The target is a helix-turn-helix transcriptional regulator from Pseudomonas.

Target sequence: MDMIGQMGYGAEDEEEVRSIVLSVQERIRLGRITLGDAVRLLRNDVLKMNQDDFAKQCKISRRTLSQFELGCGNPTMHTVNSVLEQFGLTLCIGRRGDQHMRHNNDRATKID

Starting minibinder sequence: PLSKKEIERLRKEVAKEYKELFESDDAYVFLIPPGEPNPLGLLLSEEEYNSMTIDEVFEFLRKV

In silico complex, binder last:
Amino acid sequence: MDMIGQMGYGAEDEEEVRSIVLSVQERIRLGRITLGDAVRLLRNDVLKMNQDDFAKQCKISRRTLSQFELGCGNPTMHTVNSVLEQFGLTLCIGRRGDQHMRHNNDRATKID
Amino acid sequence: PLSKKEIERLRKEVAKEYKELFESDDAYVFLIPPGEPNPLGLLLSEEEYNSMTIDEVFEFLRKV
Repeated sequence: MDMIGQMGYGAEDEEEVRSIVLSVQERIRLGRITLGDAVRLLRNDVLKMNQDDFAKQCKISRRTLSQFELGCGNPTMHTVNSVLEQFGLTLCIGRRGDQHMRHNNDRATKID
Repeated sequence: PLSKKEIERLRKEVAKEYKELFESDDAYVFLIPPGEPNPLGLLLSEEEYNSMTIDEVFEFLRKV
């Protein structure tokens, strides 16, 4: 069971949550929102948690989380991963553009 | 399995791709599920990466 399934949602709610996560991934990929915006949206729409509670779950300070969501500060990758893993995500760096790294829409390959 | 020589060739290819990416100002952040290939793993150990800030990672990649 992946991270989303471990959040205790029912089947219909789980599908809705996966849709929200995919939408956020696409919006950040297209440059329409920042990384901090993505986390704020996921915290609000998927977890429905305030910053205090979410920061406790990530084991970081609320100030650190607030700075991250606003695009301020310069967090370590450990901190970034602690936040993103709550949604089953991690950060990668690649080429800006329609297709990530020019890998021909890897969703079509399905081969890990 | 890949030989040490093949791994080193891949490291050089990834480093070259990041160098070109930063020279063209095309670098960008993506969010991917855990377990998908992340080329940074060929350039940085997990310990090194986790201790770096975002700015430090970008600076490292700019200079590969």

Every structure and binding outcome described here is a computational prediction, and none has been measured in an experiment.

## Variant 1: positions 32 and 37

Changing the binder's isoleucine 32 to threonine and proline 37 to leucine is predicted to be tolerated. Strand residue 32 keeps its hydrogen bond to target Thr90, a link between backbones that needs no particular side chain. The smaller, more polar threonine gives up isoleucine's packing against target Thr90 and Cys92, while Leu37, in a loop, only grazes the target. With nothing gained overall, the starting design remains the parent, the design on which the next substitutions are made.

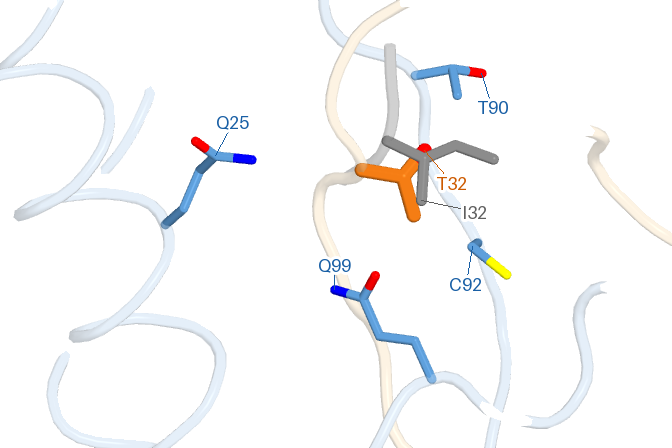
Isoleucine 32 to threonine near target Thr90 and Cys92, with the old side chain in gray, the new one in orange and target residues in blue. In every panel, a dashed line is a polar contact in that particular model; the text follows the consensus of the predictions, so the two can differ.

## Variant 2: positions 21 and 61

Leucine 21 to phenylalanine with leucine 61 to methionine gives a large predicted loss. In the binder's first helix, Phe21 rests against target Gly94 and Arg95, as leucine does. In the fourth helix, however, Met61 fails to maintain leucine's contact with target Ile93. Flexible methionine may fit this hydrophobic spot less well than branched leucine, although either substitution could be responsible.

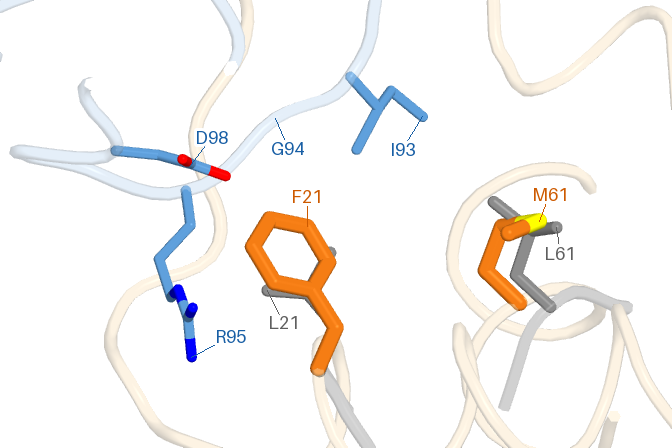
Leucine 21 to phenylalanine and leucine 61 to methionine, with target Ile93, Gly94 and Arg95.

## Variant 3: positions 30 and 39

With phenylalanine 30 to leucine and proline 39 to isoleucine, the binder roughly matches its parent in silico. Strand residue Leu30 loses contact with target Arg95 but still lies against Arg29 and Gly94 and pairs with the Cys92 backbone. Position 39, in the second helix, only brushes target Cys92 in either form. The aromatic ring seems dispensable here, but neither substitution is kept.

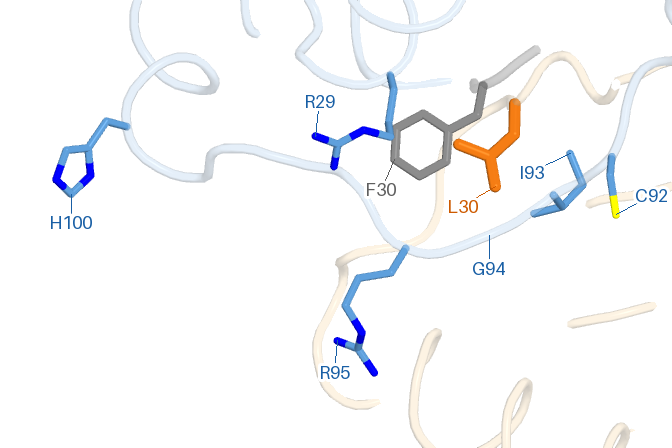
Phenylalanine 30 to leucine among target Arg29, Cys92, Gly94 and Arg95.

## Variant 4: positions 18 and 32

Tyrosine 18 to leucine, together with isoleucine 32 to histidine, is predicted to be severely damaging. From the binder's first helix, Tyr18 packs against target Ile93 and hydrogen-bonds to its backbone. Leucine is shorter, has no hydroxyl and makes neither contact. His32 retains the backbone bond to target Thr90 and touches Cys92, but the binder shifts on the target. Since position 32 accepts threonine in variant 1, losing tyrosine is the likelier cause, though histidine may contribute.

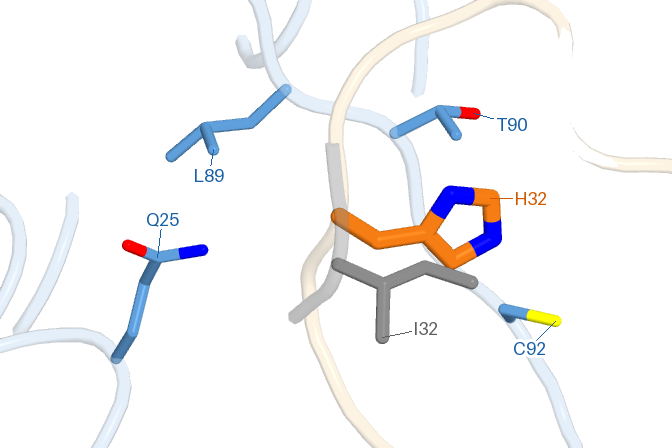
Isoleucine 32 to histidine beside target Thr90 and Cys92.

## Variant 5: positions 27 and 54

The variant carrying alanine 27 to serine and isoleucine 54 to alanine underperforms by a wide margin in silico. In the parent's fourth helix, Ile54 sits against target Pro75, Met77 and Val80 and forms a backbone hydrogen bond with Pro75. Alanine scarcely reaches this patch, and the binder moves. Strand position 27 has little target contact before or after. Lost hydrophobic packing is a plausible explanation, but serine's effect cannot be separated from it.

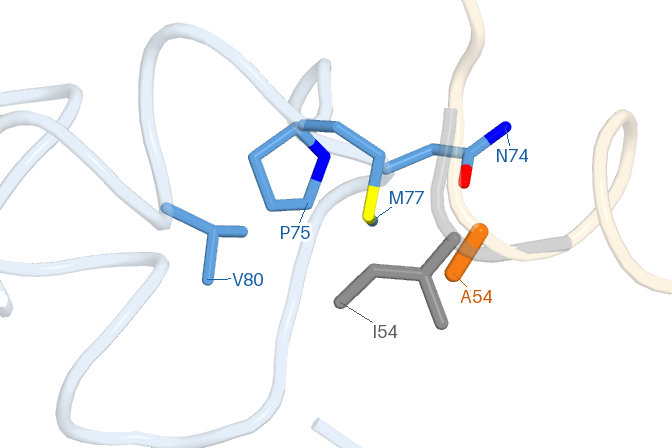
Isoleucine 54 to alanine, with target Pro75, Met77 and Val80.

## Variant 6: position 21

On its own, leucine 21 to glutamate produces a predicted loss. Glu21 still touches target Arg95 but leaves Gly94, the binder shifts, and its Tyr18 stops packing against target Ile93. An acid beside an arginine might look attractive, yet no salt bridge appears between them. The carboxylate may be paying the cost of shedding water without finding a well-placed partner.

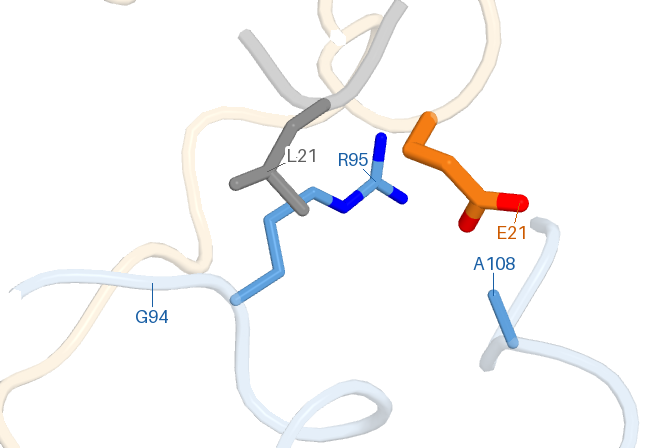
Leucine 21 to glutamate next to target Gly94 and Arg95.

## Variant 7: positions 31 and 40

Pairing leucine 31 to phenylalanine with leucine 40 to phenylalanine is predicted to be highly damaging. From the binder's strand, Leu31 occupies a hydrophobic pocket lined by target Ile28, Leu35, Leu84 and Leu89. Phe31 also reaches target Gln25 and Ala38, but its backbone hydrogen bond to Gln25 disappears. In the second helix, Phe40 presses on target Ile93, which leucine only skims. More contact need not mean a better fit, and one or both rings may crowd the interface.

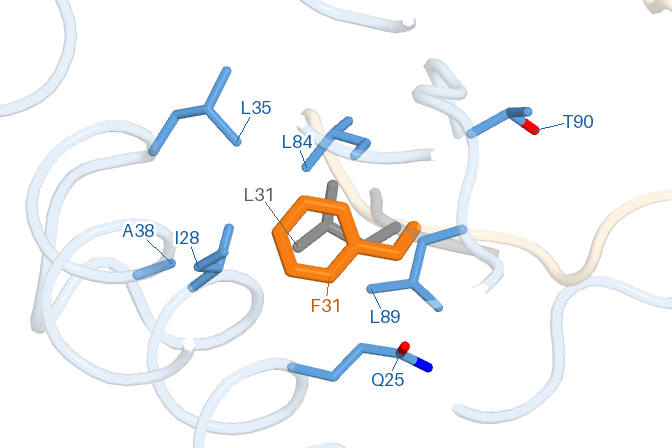
Leucine 31 to phenylalanine among target Gln25, Ile28, Leu35, Ala38, Leu84 and Leu89.

## Variant 8: position 51

Serine 51 to arginine outperforms the parent in silico. This residue in the binder's third helix makes only glancing contact with target Thr76, whichever side chain it carries. Elsewhere, binder Ile32 trades packing against target Thr90 for another hydrogen bond to it. These contacts do not explain the gain. Arg51 is carried forward in the new parent.

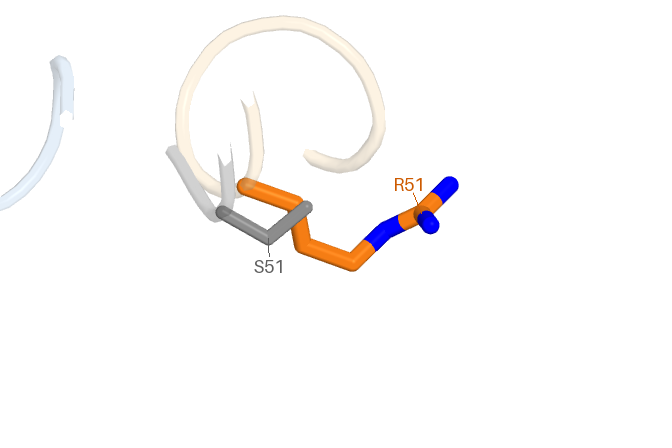
Serine 51 to arginine, with no target residue near enough to be drawn.

## Variant 9: positions 31 and 38

Leucine 31 to alanine plus asparagine 38 to glutamine brings little predicted change. Ala31 touches only Leu89 of the target's pocket but preserves its backbone hydrogen bond to target Gln25. In the binder's loop, Gln38 bonds to the target Leu91 backbone as asparagine does, without the packing against Cys92. Read alongside variant 7, this suggests that the pocket accepts underfilling more readily than overfilling. The parent is unchanged.

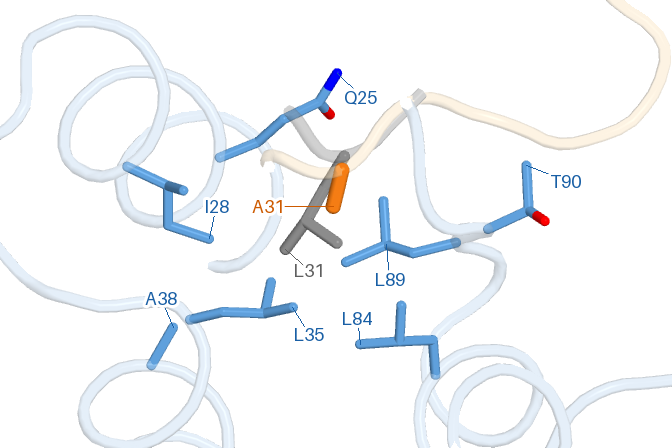
Leucine 31 to alanine, with target Gln25, Ile28, Leu35, Leu84 and Leu89.

## Variant 10: positions 28 and 34

Combining tyrosine 28 to glutamine with proline 34 to alanine is predicted to be advantageous. On the binder's strand, Tyr28 hydrogen-bonds to the backbone of target Ile28 and Ile33. Gln28 bonds to that of Ile28 and Arg29, giving up some of the ring's packing while staying paired with target Gly94.

In the loop, Ala34 adds a backbone hydrogen bond to target Gly88 and contact with Leu89. Unlike proline, alanine has a backbone NH to donate, which may account for the new bond. Either substitution could drive the gain, and both join Arg51 in the parent.

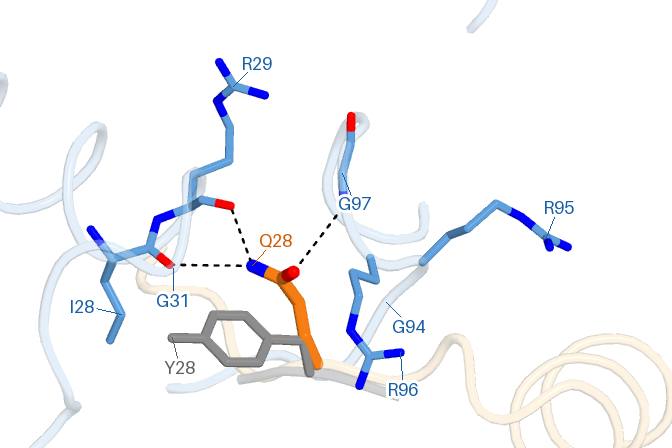
Tyrosine 28 to glutamine near target Ile28, Arg29, Gly94 and Arg96.

## Variant 11: positions 28 and 39

With glutamine 28 to serine and proline 39 to arginine, the design underperforms in silico. Ser28 stays paired with target Gly94 but loses the hydrogen bonds to target Ile28 and Arg29, probably because it is too short to reach. In this parent, Pro39 rests on target Met101, whereas Arg39 finds no lasting partner. Both losses may matter, and the pair is dropped.

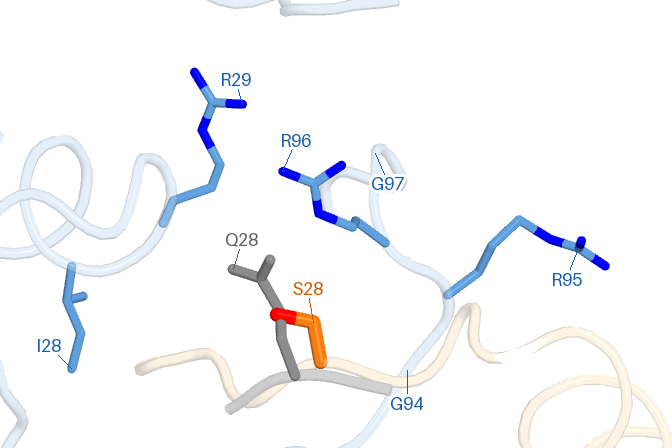
Glutamine 28 to serine, with target Ile28, Arg29, Gly94 and Arg96.

## Variant 12: position 61

Leucine 61 to phenylalanine alone causes a large predicted loss. Despite its size, Phe61 does not hold leucine's contact with target Ile93. Along the same binder helix, Ile54 loses its backbone hydrogen bonds to target Asn74 and Pro75, suggesting that the ring disturbs how the helix sits. Methionine also loses the Ile93 contact in variant 2, so leucine's shape appears to matter beyond its hydrophobicity.

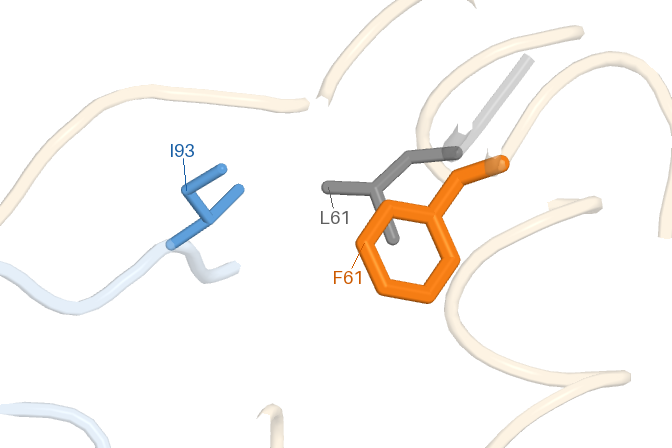
Leucine 61 to phenylalanine, shown with target Ile93.

## Variant 13: position 27

Changing alanine 27 to leucine is predicted to be damaging. Both residues hydrogen-bond to target Arg96 through their backbone, and the larger side chain adds no packing. Nearby, binder Asp26 gains a salt bridge to target Arg96, but Gln28 loses its bond to target Arg29 and Leu31 its contact with target Leu35. The bulk may unsettle the strand, though these small changes do not establish a cause.

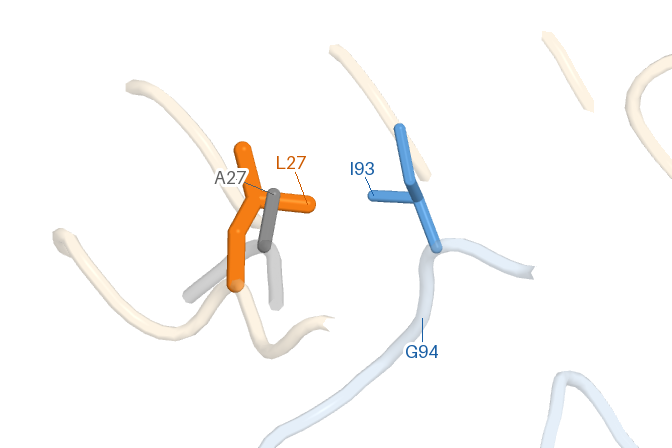
Alanine 27 to leucine near target Ile93 and Gly94.

## Variant 14: positions 30 and 31

Phenylalanine 30 to histidine with leucine 31 to isoleucine comes out about level with the parent in silico. His30 loses packing against target Arg95, Gln99 and His100, but its polar ring adds a hydrogen bond to the Arg95 backbone. Ile31, which branches closer to the main chain than leucine, keeps target Ile28 and Leu84 and leans on Gln25 while losing Leu35 and Leu89. The changes may offset one another, and the parent stays.

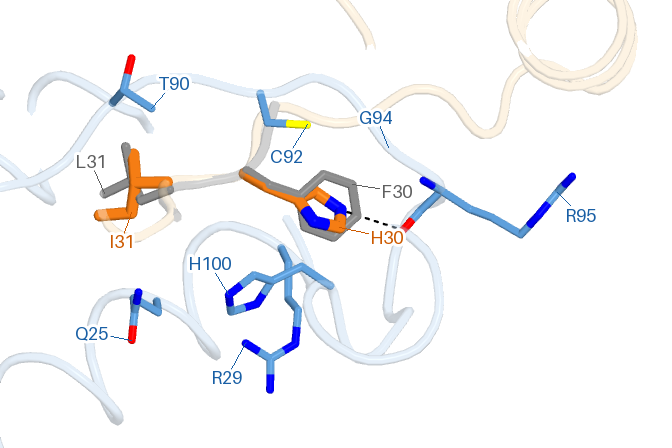
Phenylalanine 30 to histidine and leucine 31 to isoleucine, with target Gln25, Arg29, Cys92 and Arg95.

## Variant 15: positions 21 and 30

Together, leucine 21 to alanine and phenylalanine 30 to glycine are predicted to be tolerated. Ala21 still touches target Arg95, though no longer Gly94, and Gly30 retains only its backbone pairing with target Cys92. New salt bridges, from binder Glu20 to target Arg95 and binder Asp26 to target Arg96, replace the one between Asp26 and Arg95 and may compensate for the lost packing. Neither large side chain seems essential, but the variant is not adopted.

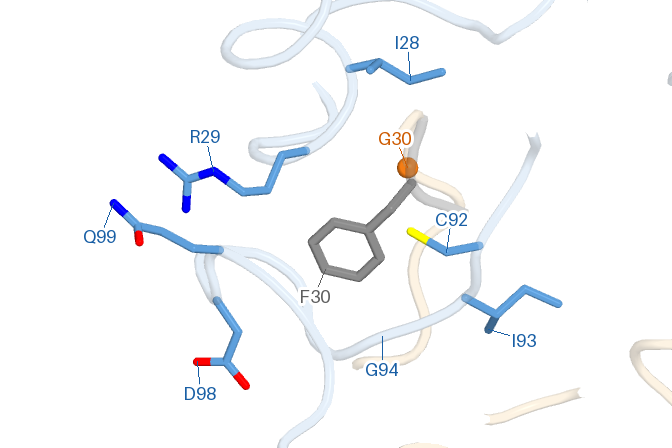
Phenylalanine 30 to glycine beside target Arg29, Cys92 and Gly94.

## Variant 16: positions 26 and 30

Aspartate 26 to glutamate with phenylalanine 30 to histidine yields a predicted gain. In the loop before the binder's strand, Glu26 keeps the salt bridge to target Arg95 and the backbone bond to Arg96. Longer by one methylene group, it also packs against Arg95. His30 again exchanges some packing for a hydrogen bond to that arginine's backbone. Histidine brings no net gain in variant 14, which hints at a role for glutamate, but neither substitution is tested alone. Both enter the parent.

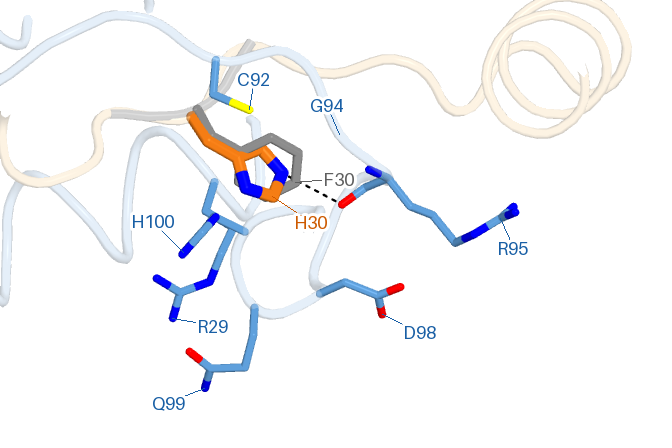
Phenylalanine 30 to histidine among target Arg29, Cys92, Gly94 and Arg95.

## Variant 17: positions 18 and 54

Tyrosine 18 to tryptophan, combined with isoleucine 54 to alanine, underperforms sharply in silico. Trp18 still lies against target Ile93 but lacks tyrosine's hydrogen bond to its backbone and the contact with target Met101. Ala54 once more hardly reaches target Pro75 and Met77. Each position now figures in two large predicted losses, always with a second substitution, so their importance is likely but unproven.

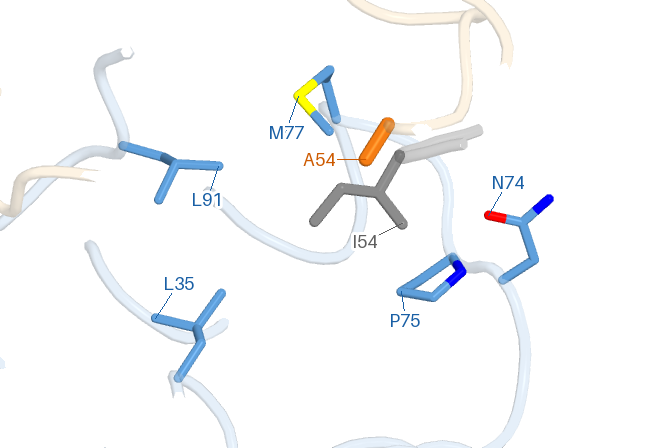
Isoleucine 54 to alanine near target Asn74, Pro75 and Met77.

## The final design

The best design overall is variant 16, which far outperforms the starting binder in silico. It carries aspartate 26 to glutamate, tyrosine 28 to glutamine, phenylalanine 30 to histidine, proline 34 to alanine and serine 51 to arginine, and its interface is predicted with confidence.

Final sequence: PLSKKEIERLRKEVAKEYKELFESDEAQVHLIPAGEPNPLGLLLSEEEYNRMTIDEVFEFLRKV

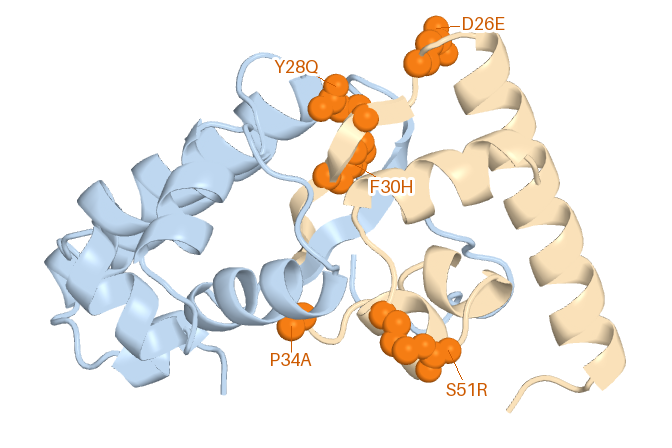
The final complex, with the target in pale blue, the binder in pale orange and the side chains that differ from the start as orange spheres.

## What this target wants

The predictions favor a binder whose residues 26 to 34 pair, backbone to backbone, with the target from Arg96 to Gly88. Along that stretch, they prefer glutamate at 26 and histidine at 30 to engage target Arg95, a polar side chain with glutamine's reach at 28, and alanine over proline at 34, although all of these arrive in pairs. Binder positions 30, 31 and 32 can accept smaller side chains while their backbone bonds persist.

Around the strand, the modelled interface appears more selective. It favors binder Tyr18, with both ring and hydroxyl, and Leu61 against target Ile93, along with a branched hydrophobic residue such as Ile54 against target Pro75 and Met77. Arginine is preferred at binder position 51 for reasons the contacts leave open.

The clearest things to avoid in the binder, each a predicted loss on its own, are glutamate at 21, leucine at 27 and phenylalanine at 61. Paired substitutions also argue against replacing Tyr18, shortening Gln28 or Ile54, and placing aromatic rings at both 31 and 40.